A glutamate on a helix stands apart in a site otherwise built from strands and loops. The site belongs to an ASCH domain-containing protein from Weeksellaceae, and the binder is a nanobody. All structures and binding outcomes here are computed, not measured.

Target sequence: MKKQLYLVLQKQWFNEILAGTKTEEYRNFTDHFINRLCILDEKEEIIGFKDYETVKFQMGYNKDAPQMIVECKKIYIAQDDGVEEKDLKPEHFFFVIVLGKILERKNC

Starting nanobody: EVQLVESGGGLVQPGGSLRLSCAASGFSIRLYIMSWVRQAPGKGLEWIGRILVLRGTDYNPSLESLVTISRDNSKNTLYLQMNSLRAEDTATYYCARKDLNSPNDGKYGFDYWGQGTTVTVSS

Predicted complex (target, then binder):
């Protein structure tokens, strides 16, 4: 089975990815997404990212919602601009999911 | 553009100490796993250790008592402190950035390397 990340998007962002004008998706650097995206060692230190090959996007939660499967090219961690080292807090970091080709579409 | 530039190598007497530096540009070292690797003349690569995103360190067990890896985020610089040097520590020392997307969780999944700095331990 291919490794696949599942994410639900609002209509605007779903449509921008579908149109090819949005090539990156972002998620906050929270325990939830650290556990979903990262490989952790026994001390809970990040040692890599999970090997997701694709992202399955769903537009909202309605039955038969539009869906697409998009190539996941890489994941990296970024930080907000303009924050001094001494002022950095977890909320200033985020994951970037770099997208590639749309591989499949459903109801869109 | 990502660059890694090592410095601080040279000739040192047995039993001496030396600190190597790795200046990084084009990315923030605090957001990546960074490693030190060495290659003695005529031999393969030997992984020394790494510093993790959240500050932890992890060392080659055979070198753990002799080395310390640290970083200065404000200078975007990685360091390797080496103590009690012996002739077998003569090598070219490299810093490298881990490819966090590598499907192999091995020690050598690096996407960028420095040019290396040479340490010679000789009387």
């Amino acid at each position: 089975m291919k490794k696949q990340l599942y994410l639900v998007l609002q209509k605007q962002w779903f449509n921008e990815i579908l149109a090819g004008t949005k090539t990156e998706e972002y998620r906050n650097f929270t325990d939830h997404f650290i556990n979903r995206l990262c490989i952790l060692d026994e001390k809970e230190e990040i040692i890599g990212f999970k090997d997701y090959e694709t992202v399955k996007f769903q537009m909202g939660y309605n039955k038969d919602a539009p869906q697409m499967i998009v190539e996941c090219k890489k994941i990296y961690i970024a930080q907000d601009d303009g924050v001094e080292e001494k002022d950095l807090k977890p909320e200033h970091f985020f994951f970037v999911i770099v997208l590639g080709k749309i591989l499949e579409r459903k109801n869109c | 553009e990502v660059q890694l530039v090592e410095s601080g190598g040279g000739l040192v007497q047995p039993g001496g100490s030396l600190r190597l530096s790795c200046a990084a540009s084009g990315f923030s070292i605090r957001l990546y796993i960074m490693s030190w690797v060495r290659q003695a003349p005529g031999k393969g690569l030997e992984w020394i250790g790494r510093i993790l995103v959240l500050r932890g360190t992890d060392y080659n067990p055979s070198l753990e008592s002799l080395v310390t890896i640290s970083r200065d985020n404000s200078k975007n610089t990685l360091y390797l402190q080496m103590n009690s040097l012996r002739a077998e520590d003569t090598a070219t020392y490299y810093c490298a950035r881990k490819d966090l997307n590598s499907p192999n969780d091995g020690k050598y999944g690096f996407d960028y390397w420095g040019q290396g700095t040479t340490v010679t331990v000789s009387s």

Numbering is sequential along each chain and follows no antibody scheme. In the starting complex, that glutamate, target Glu85, forms a salt bridge with the binder's CDR1 Arg30 and a hydrogen bond with its framework Asn73. Elsewhere in CDR1, Leu31 rests against target Ile77, Ala78 and Phe93, and Ile33 against target Ile47. In CDR2, Leu52 and Leu54 meet target Glu45. In CDR3, Leu100 and Asn101 hydrogen-bond to the target backbone at Phe49 and Ile75, respectively. Each trial edits the working design, the best nanobody up to that point.

The predicted outcome of the first trial, D105E, is a loss in binding. Asp105 in CDR3 has no steady contact with the target, yet with a side chain one methylene longer and of the same charge, the nanobody cannot be placed reliably. The contacts do not explain the loss.

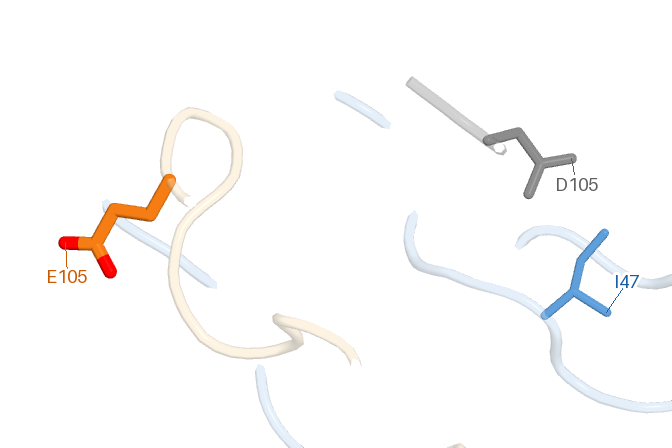
D105E is laid onto the earlier pose, with the old side chain gray, the new one orange and target Ile47 blue. Throughout, dashed lines are the polar contacts of just the one model drawn; some don't hold up in repeat predictions, and the text doesn't count them.

Binding after L31I+D105S is predicted to be weaker, and the variant's position is uncertain. Isoleucine branches closer to the backbone than leucine and may fit less well against target Ile77, Ala78 and Phe93. Serine also removes a charge from CDR3, so the effects cannot be separated.

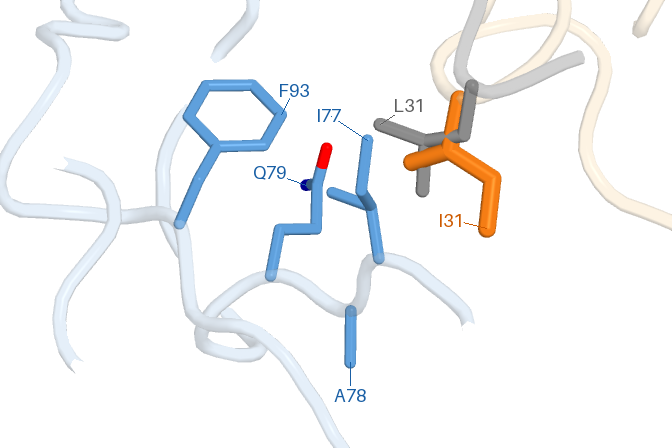
L31I is shown with target Ile77, Ala78, Gln79 and Phe93.

The K98Y variant is modelled as a far worse binder than the working design. Lys98, at the base of CDR3, only grazes target Ile47, and the tyrosine variant yields no dependable complex. A bulky ring here may disturb the loop that presents Leu100 and Asn101 to the target.

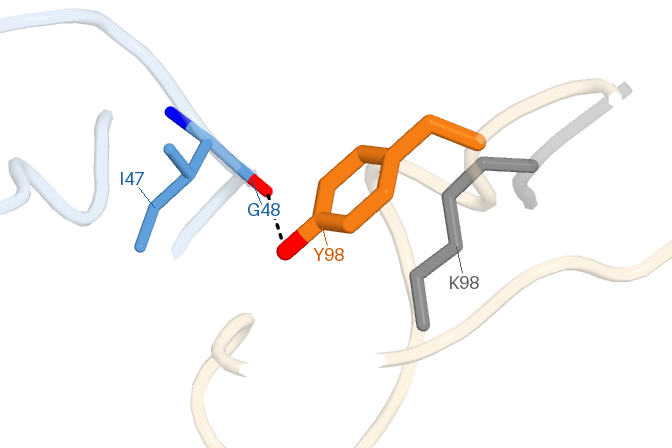
K98Y is shown with target Ile47 and Gly48.

With N101Y+F110L in place, computed engagement of the target is worse. Binder Asn101 lies against target Lys74 and Ile75 and bonds to the Ile75 backbone, while Phe110, also in CDR3, has no lasting target contact. No clear binding mode emerges. Loss of the amide's hydrogen bond is a plausible cause, though this trial isolates neither edit.

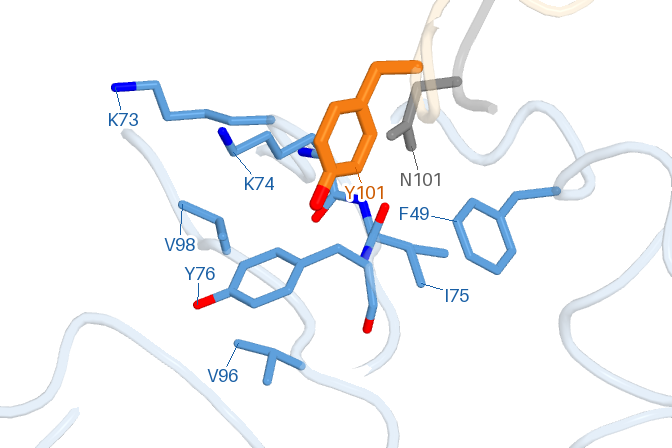
N101Y is laid onto the earlier pose, near target residues including Phe49, Lys74 and Ile75.

Given G56K, the nanobody is expected to bind less well. Gly56 in CDR2 brushes target Glu45, so a lysine might seem to offer a salt bridge, but the variant has no well-defined placement. The loop may need glycine's small size or backbone freedom. The starting nanobody remains the working design.

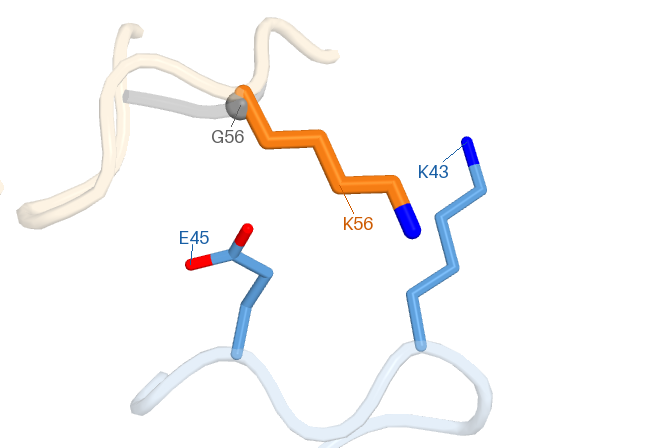
G56K is laid onto the earlier pose beside target Lys43 and Glu45.

With L52F, the binder ranks above the working design in predicted binding. This CDR2 residue lies against target Glu45 both before and after the edit. Since the partner is unchanged, the gain may come from a broader, flatter side chain covering the nonpolar stem of the glutamate. L52F is carried forward.

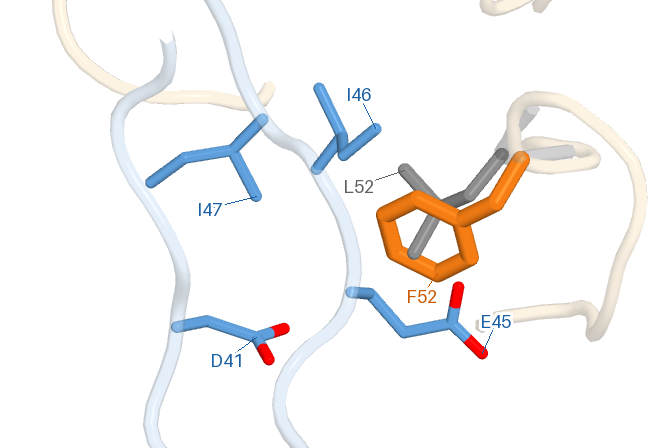
L52F is shown with target Asp41, Glu45, Ile46 and Ile47.

The computed outcome of R30H+F52Y is a large loss. In the working design, Arg30 pairs with target Glu85 and leans on target Phe93, while Phe52 covers target Glu45. Histidine is shorter than arginine and mostly neutral, and tyrosine adds a hydroxyl near an acidic target loop. The variant cannot be positioned with confidence, and either edit could be responsible.

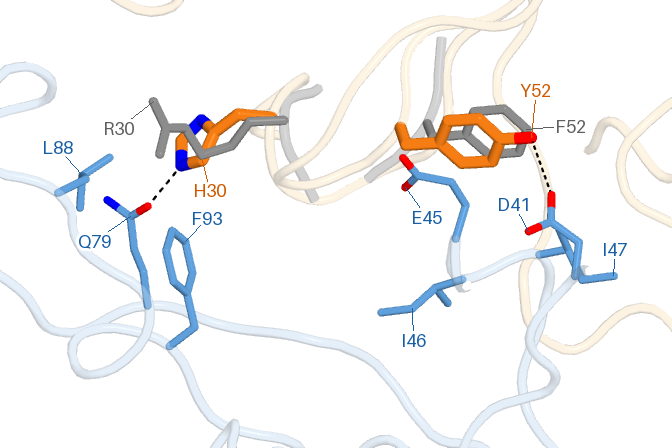
R30H+F52Y is shown with target residues including Glu45, Ile47, Gln79, Leu88 and Phe93.

Predicted binding after R30L is much weaker. Leucine could in principle keep a nonpolar contact with target Phe93, but it cannot replace the salt bridge to target Glu85. No reliable complex results, which suggests that hydrophobic character alone is insufficient at this CDR1 position.

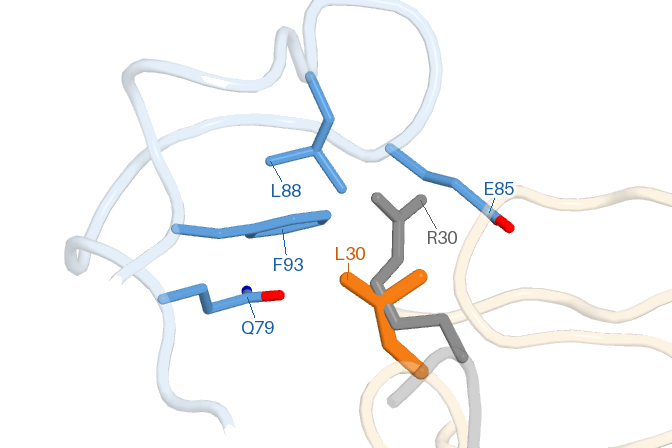
R30L is shown with target Gln79, Glu85, Leu88 and Phe93.

The R30Y+Y32R variant is predicted to be a far worse binder than the working design. The swap preserves the net charge of CDR1, but moves the arginine from its place by target Glu85 and Phe93 to a position that only skims target Tyr76. The resulting geometry is unresolved. The location of the charge probably matters, although the loss of binder Tyr32 may also contribute.

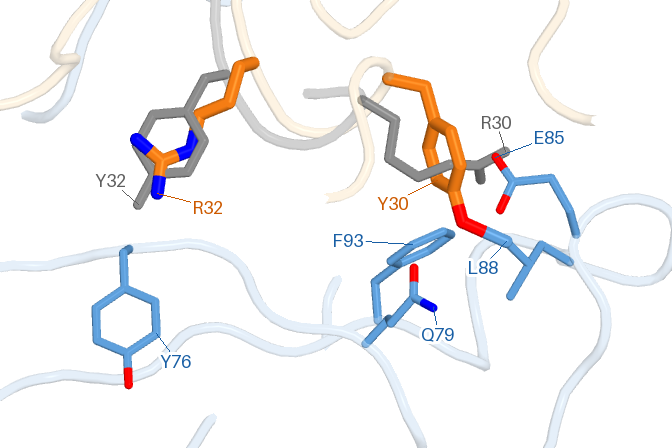
R30Y+Y32R is shown with target Tyr76, Gln79, Glu85, Leu88 and Phe93.

With R55L+N101Y in place, modelled engagement is far worse, with no trustworthy binding mode. Arg55 in CDR2 has only marginal contact with target Glu45, whereas binder Asn101 touches target Lys74 and bonds to the backbone of target Ile75. N101Y is common to this trial and an earlier loss, which implicates it without isolating it.

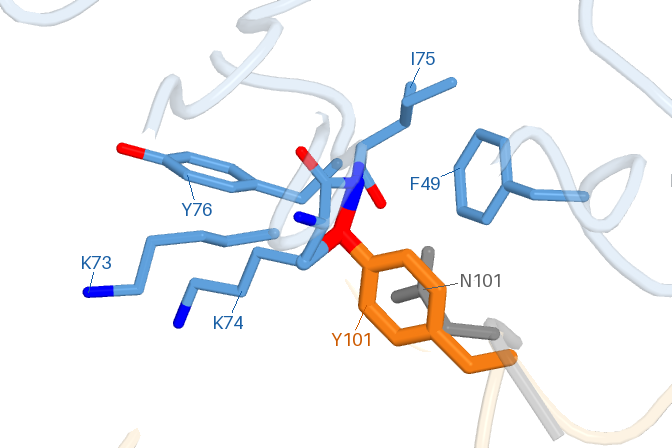
N101Y is shown with target Phe49, Lys73, Lys74, Ile75 and Tyr76.

If the nanobody is given K107L, it is expected to bind better. Neither lysine nor leucine at this CDR3 position contacts the target consistently, so the contacts offer no explanation. An indirect effect of removing the charge or altering the loop's shape is possible. K107L joins L52F in the working design.

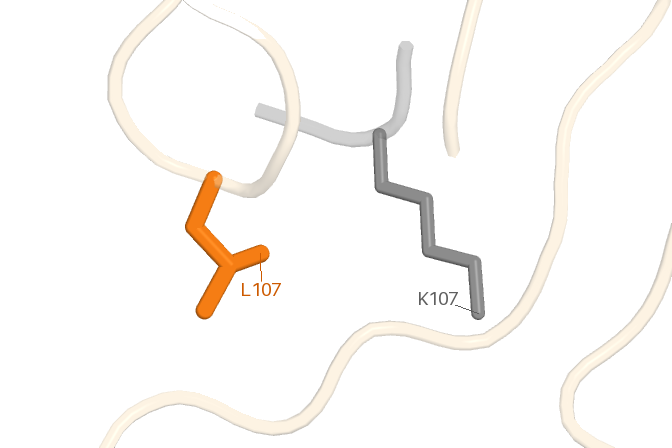
K107L is shown with the old binder laid onto the new pose and no target residue close enough to draw.

With F52M, the binder ranks roughly alongside the working design in predicted binding. Binder Phe52 now rests against both Glu45 and Ile47 of the target, and methionine keeps the same partners. A long, flexible nonpolar side chain apparently serves about as well as a ring. The working design retains Phe52.

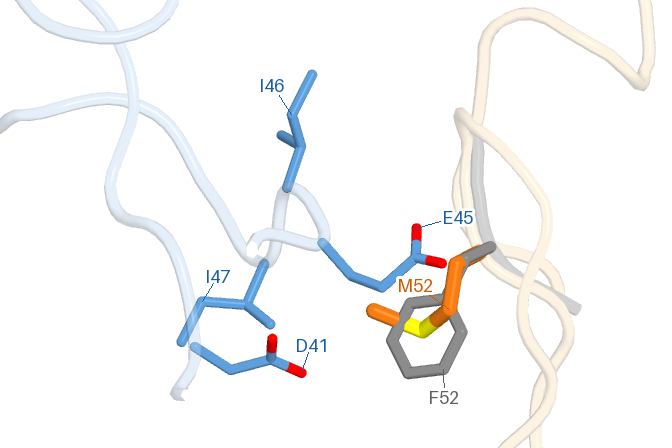
F52M is shown with target Asp41, Glu45, Ile46 and Ile47.

The predicted outcome of L100W+N101D is a large loss in binding. Binder Leu100 sits against target Gly48 and Phe49, with a main-chain hydrogen bond to the latter. In the variant the nanobody shifts: Trp100 instead meets target Leu88, Lys89 and Pro90, with a backbone hydrogen bond to Lys89, and Asp101 has no steady partner. The indole may be too large for the original site, and aspartate lacks asparagine's side-chain hydrogen-bond donor. Either could dislodge CDR3 from the target strands.

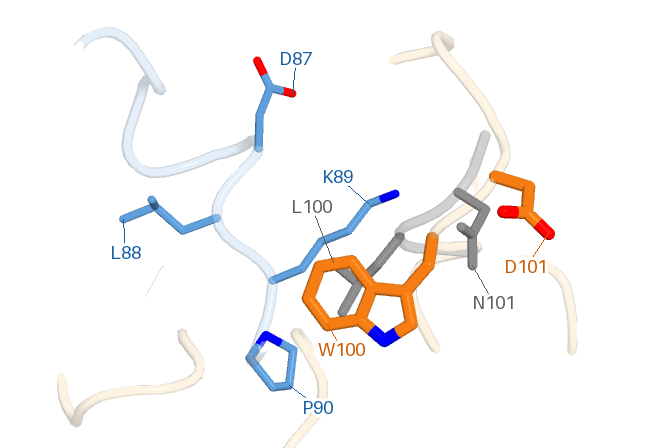
L100W+N101D is shown with target Asp87, Leu88, Lys89 and Pro90, with the old binder laid onto the new pose.

Binding after R55G+F110L is computed to be stronger. Binder position 55 remains at the fringe of target Glu45, and position 110 still has no steady target contact. Elsewhere, framework Ser74 gains a contact with target Glu85, which hints at a small adjustment in how the nanobody sits. Neither edit can be credited alone, and both are carried forward.

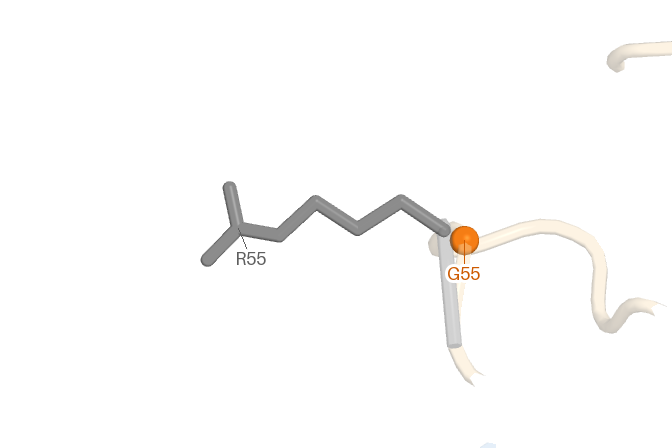
R55G is shown with no target residue close enough to draw.

The R30H variant is modelled as a far worse binder than the working design. His30 keeps arginine's contacts with target Leu88 and Phe93 and forms a hydrogen bond to target Gln79, but the salt bridge to Glu85 is gone. Binder Leu54 also loses contact with target Ile46. The new hydrogen bond appears to be a poor substitute for the charge pair.

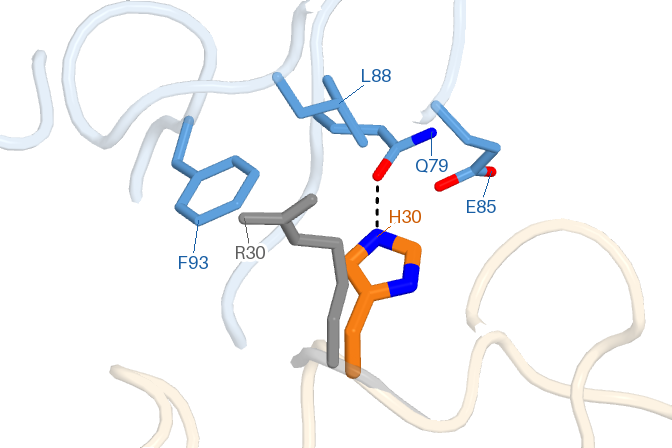
R30H is shown with target Gln79, Glu85, Leu88 and Phe93.

With R30K in place, predicted engagement is far worse. Lysine preserves the salt bridge to target Glu85 and the contact with Phe93, but no longer reaches Leu88, and binder Ser74 parts from Glu85. Positive charge alone therefore seems insufficient. Arginine's length and flat guanidinium group may let it pair with the acid while also covering the nonpolar residues nearby.

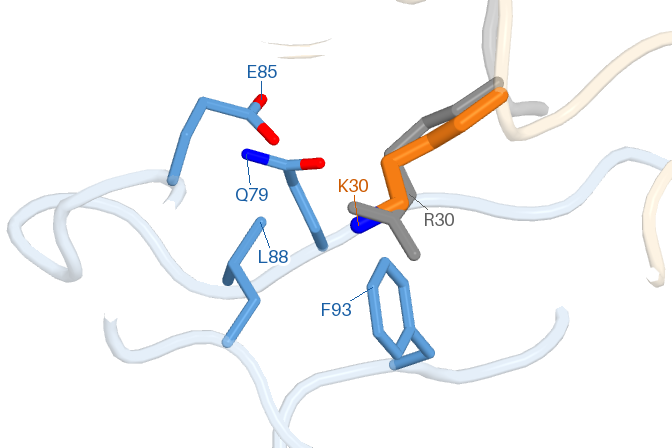
R30K is shown with target Gln79, Glu85, Leu88 and Phe93.

Given S28T+N101D, the nanobody is expected to bind far less well, and its placement is uncertain. Ser28 in CDR1 makes only glancing contact with target Gln79, and threonine adds a methyl group there. Aspartate matches binder Asn101 in size but puts a negative charge where the amide bonds to the backbone of target Ile75. That is the more plausible cause, although N101D is not tested alone.

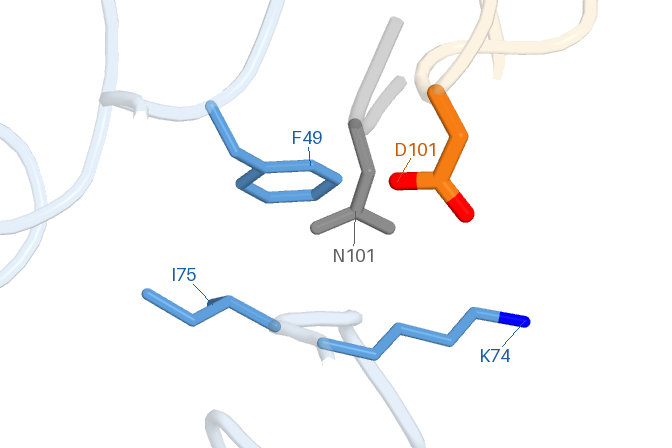
N101D is shown with target Phe49, Lys74 and Ile75.

With N101Y alone, the binder ranks far below the working design in predicted binding. A large phenol replaces the compact amide that meets target Lys74 and the Ile75 backbone, and no convincing complex forms. The edit is thus sufficient for a loss in this design, probably because tyrosine cannot reproduce the close hydrogen bond to the strand.

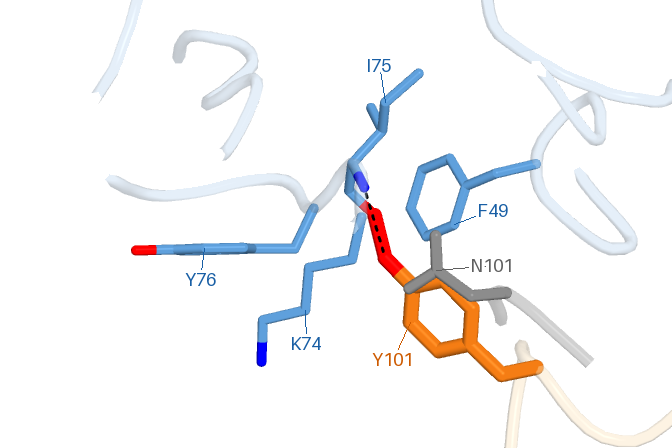
N101Y is shown with target Phe49, Lys74, Ile75 and Tyr76.

The computed outcome of R30S+L31W is a large loss, again without a reliable placement. Serine has neither the charge nor the reach with which binder Arg30 engages target Glu85, Leu88 and Phe93. Tryptophan may crowd the patch of target Ile77, Ala78 and Phe93 that holds binder Leu31. Their shares in the loss are unknown, and neither edit is kept.

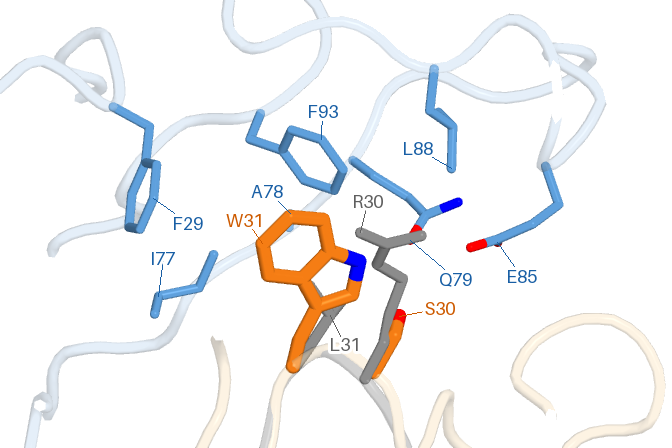
R30S+L31W is laid onto the earlier pose, near target residues including Ile77, Ala78, Glu85, Leu88 and Phe93.

The best design overall carries L52F+R55G+K107L+F110L. It ranks far above the starting nanobody in predicted binding, and its interface is modelled with moderate confidence.

Final nanobody: EVQLVESGGGLVQPGGSLRLSCAASGFSIRLYIMSWVRQAPGKGLEWIGRIFVLGGTDYNPSLESLVTISRDNSKNTLYLQMNSLRAEDTATYYCARKDLNSPNDGLYGLDYWGQGTTVTVSS

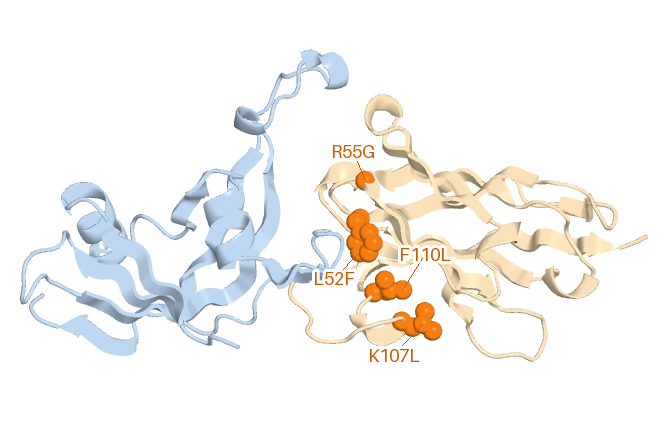
The whole final complex is shown with the target pale blue, the binder pale orange and the side chains that differ from the start as orange spheres.

For this target, the predictions favor arginine at binder position 30, pairing with target Glu85 while covering Leu88 and Phe93, with the binder's Asn73 and Ser74 also against the glutamate. In CDR3 they favor keeping Leu100 and the small, neutral amide of Asn101, which bond to the target strands at Phe49 and Ile75. Nonpolar side chains supply most of the rest: Leu31 against target Ile77, Ala78 and Phe93, and phenylalanine or methionine at position 52 against target Glu45 and Ile47. Binder Ile33 and Leu54 add nonpolar contacts but are not varied. Gly56, whose backbone bonds to target Glu45 in the final complex, is preferred to lysine. Leu107 and the pair Gly55 and Leu110 are favored despite little or no direct contact.

The predictions disfavor every tested replacement of binder Arg30, even lysine, as well as tyrosine at 98 or 101 and glutamate at 105. On the less certain evidence of combined edits, they also argue against aspartate at 101, isoleucine at 31 and tryptophan at 31 or 100.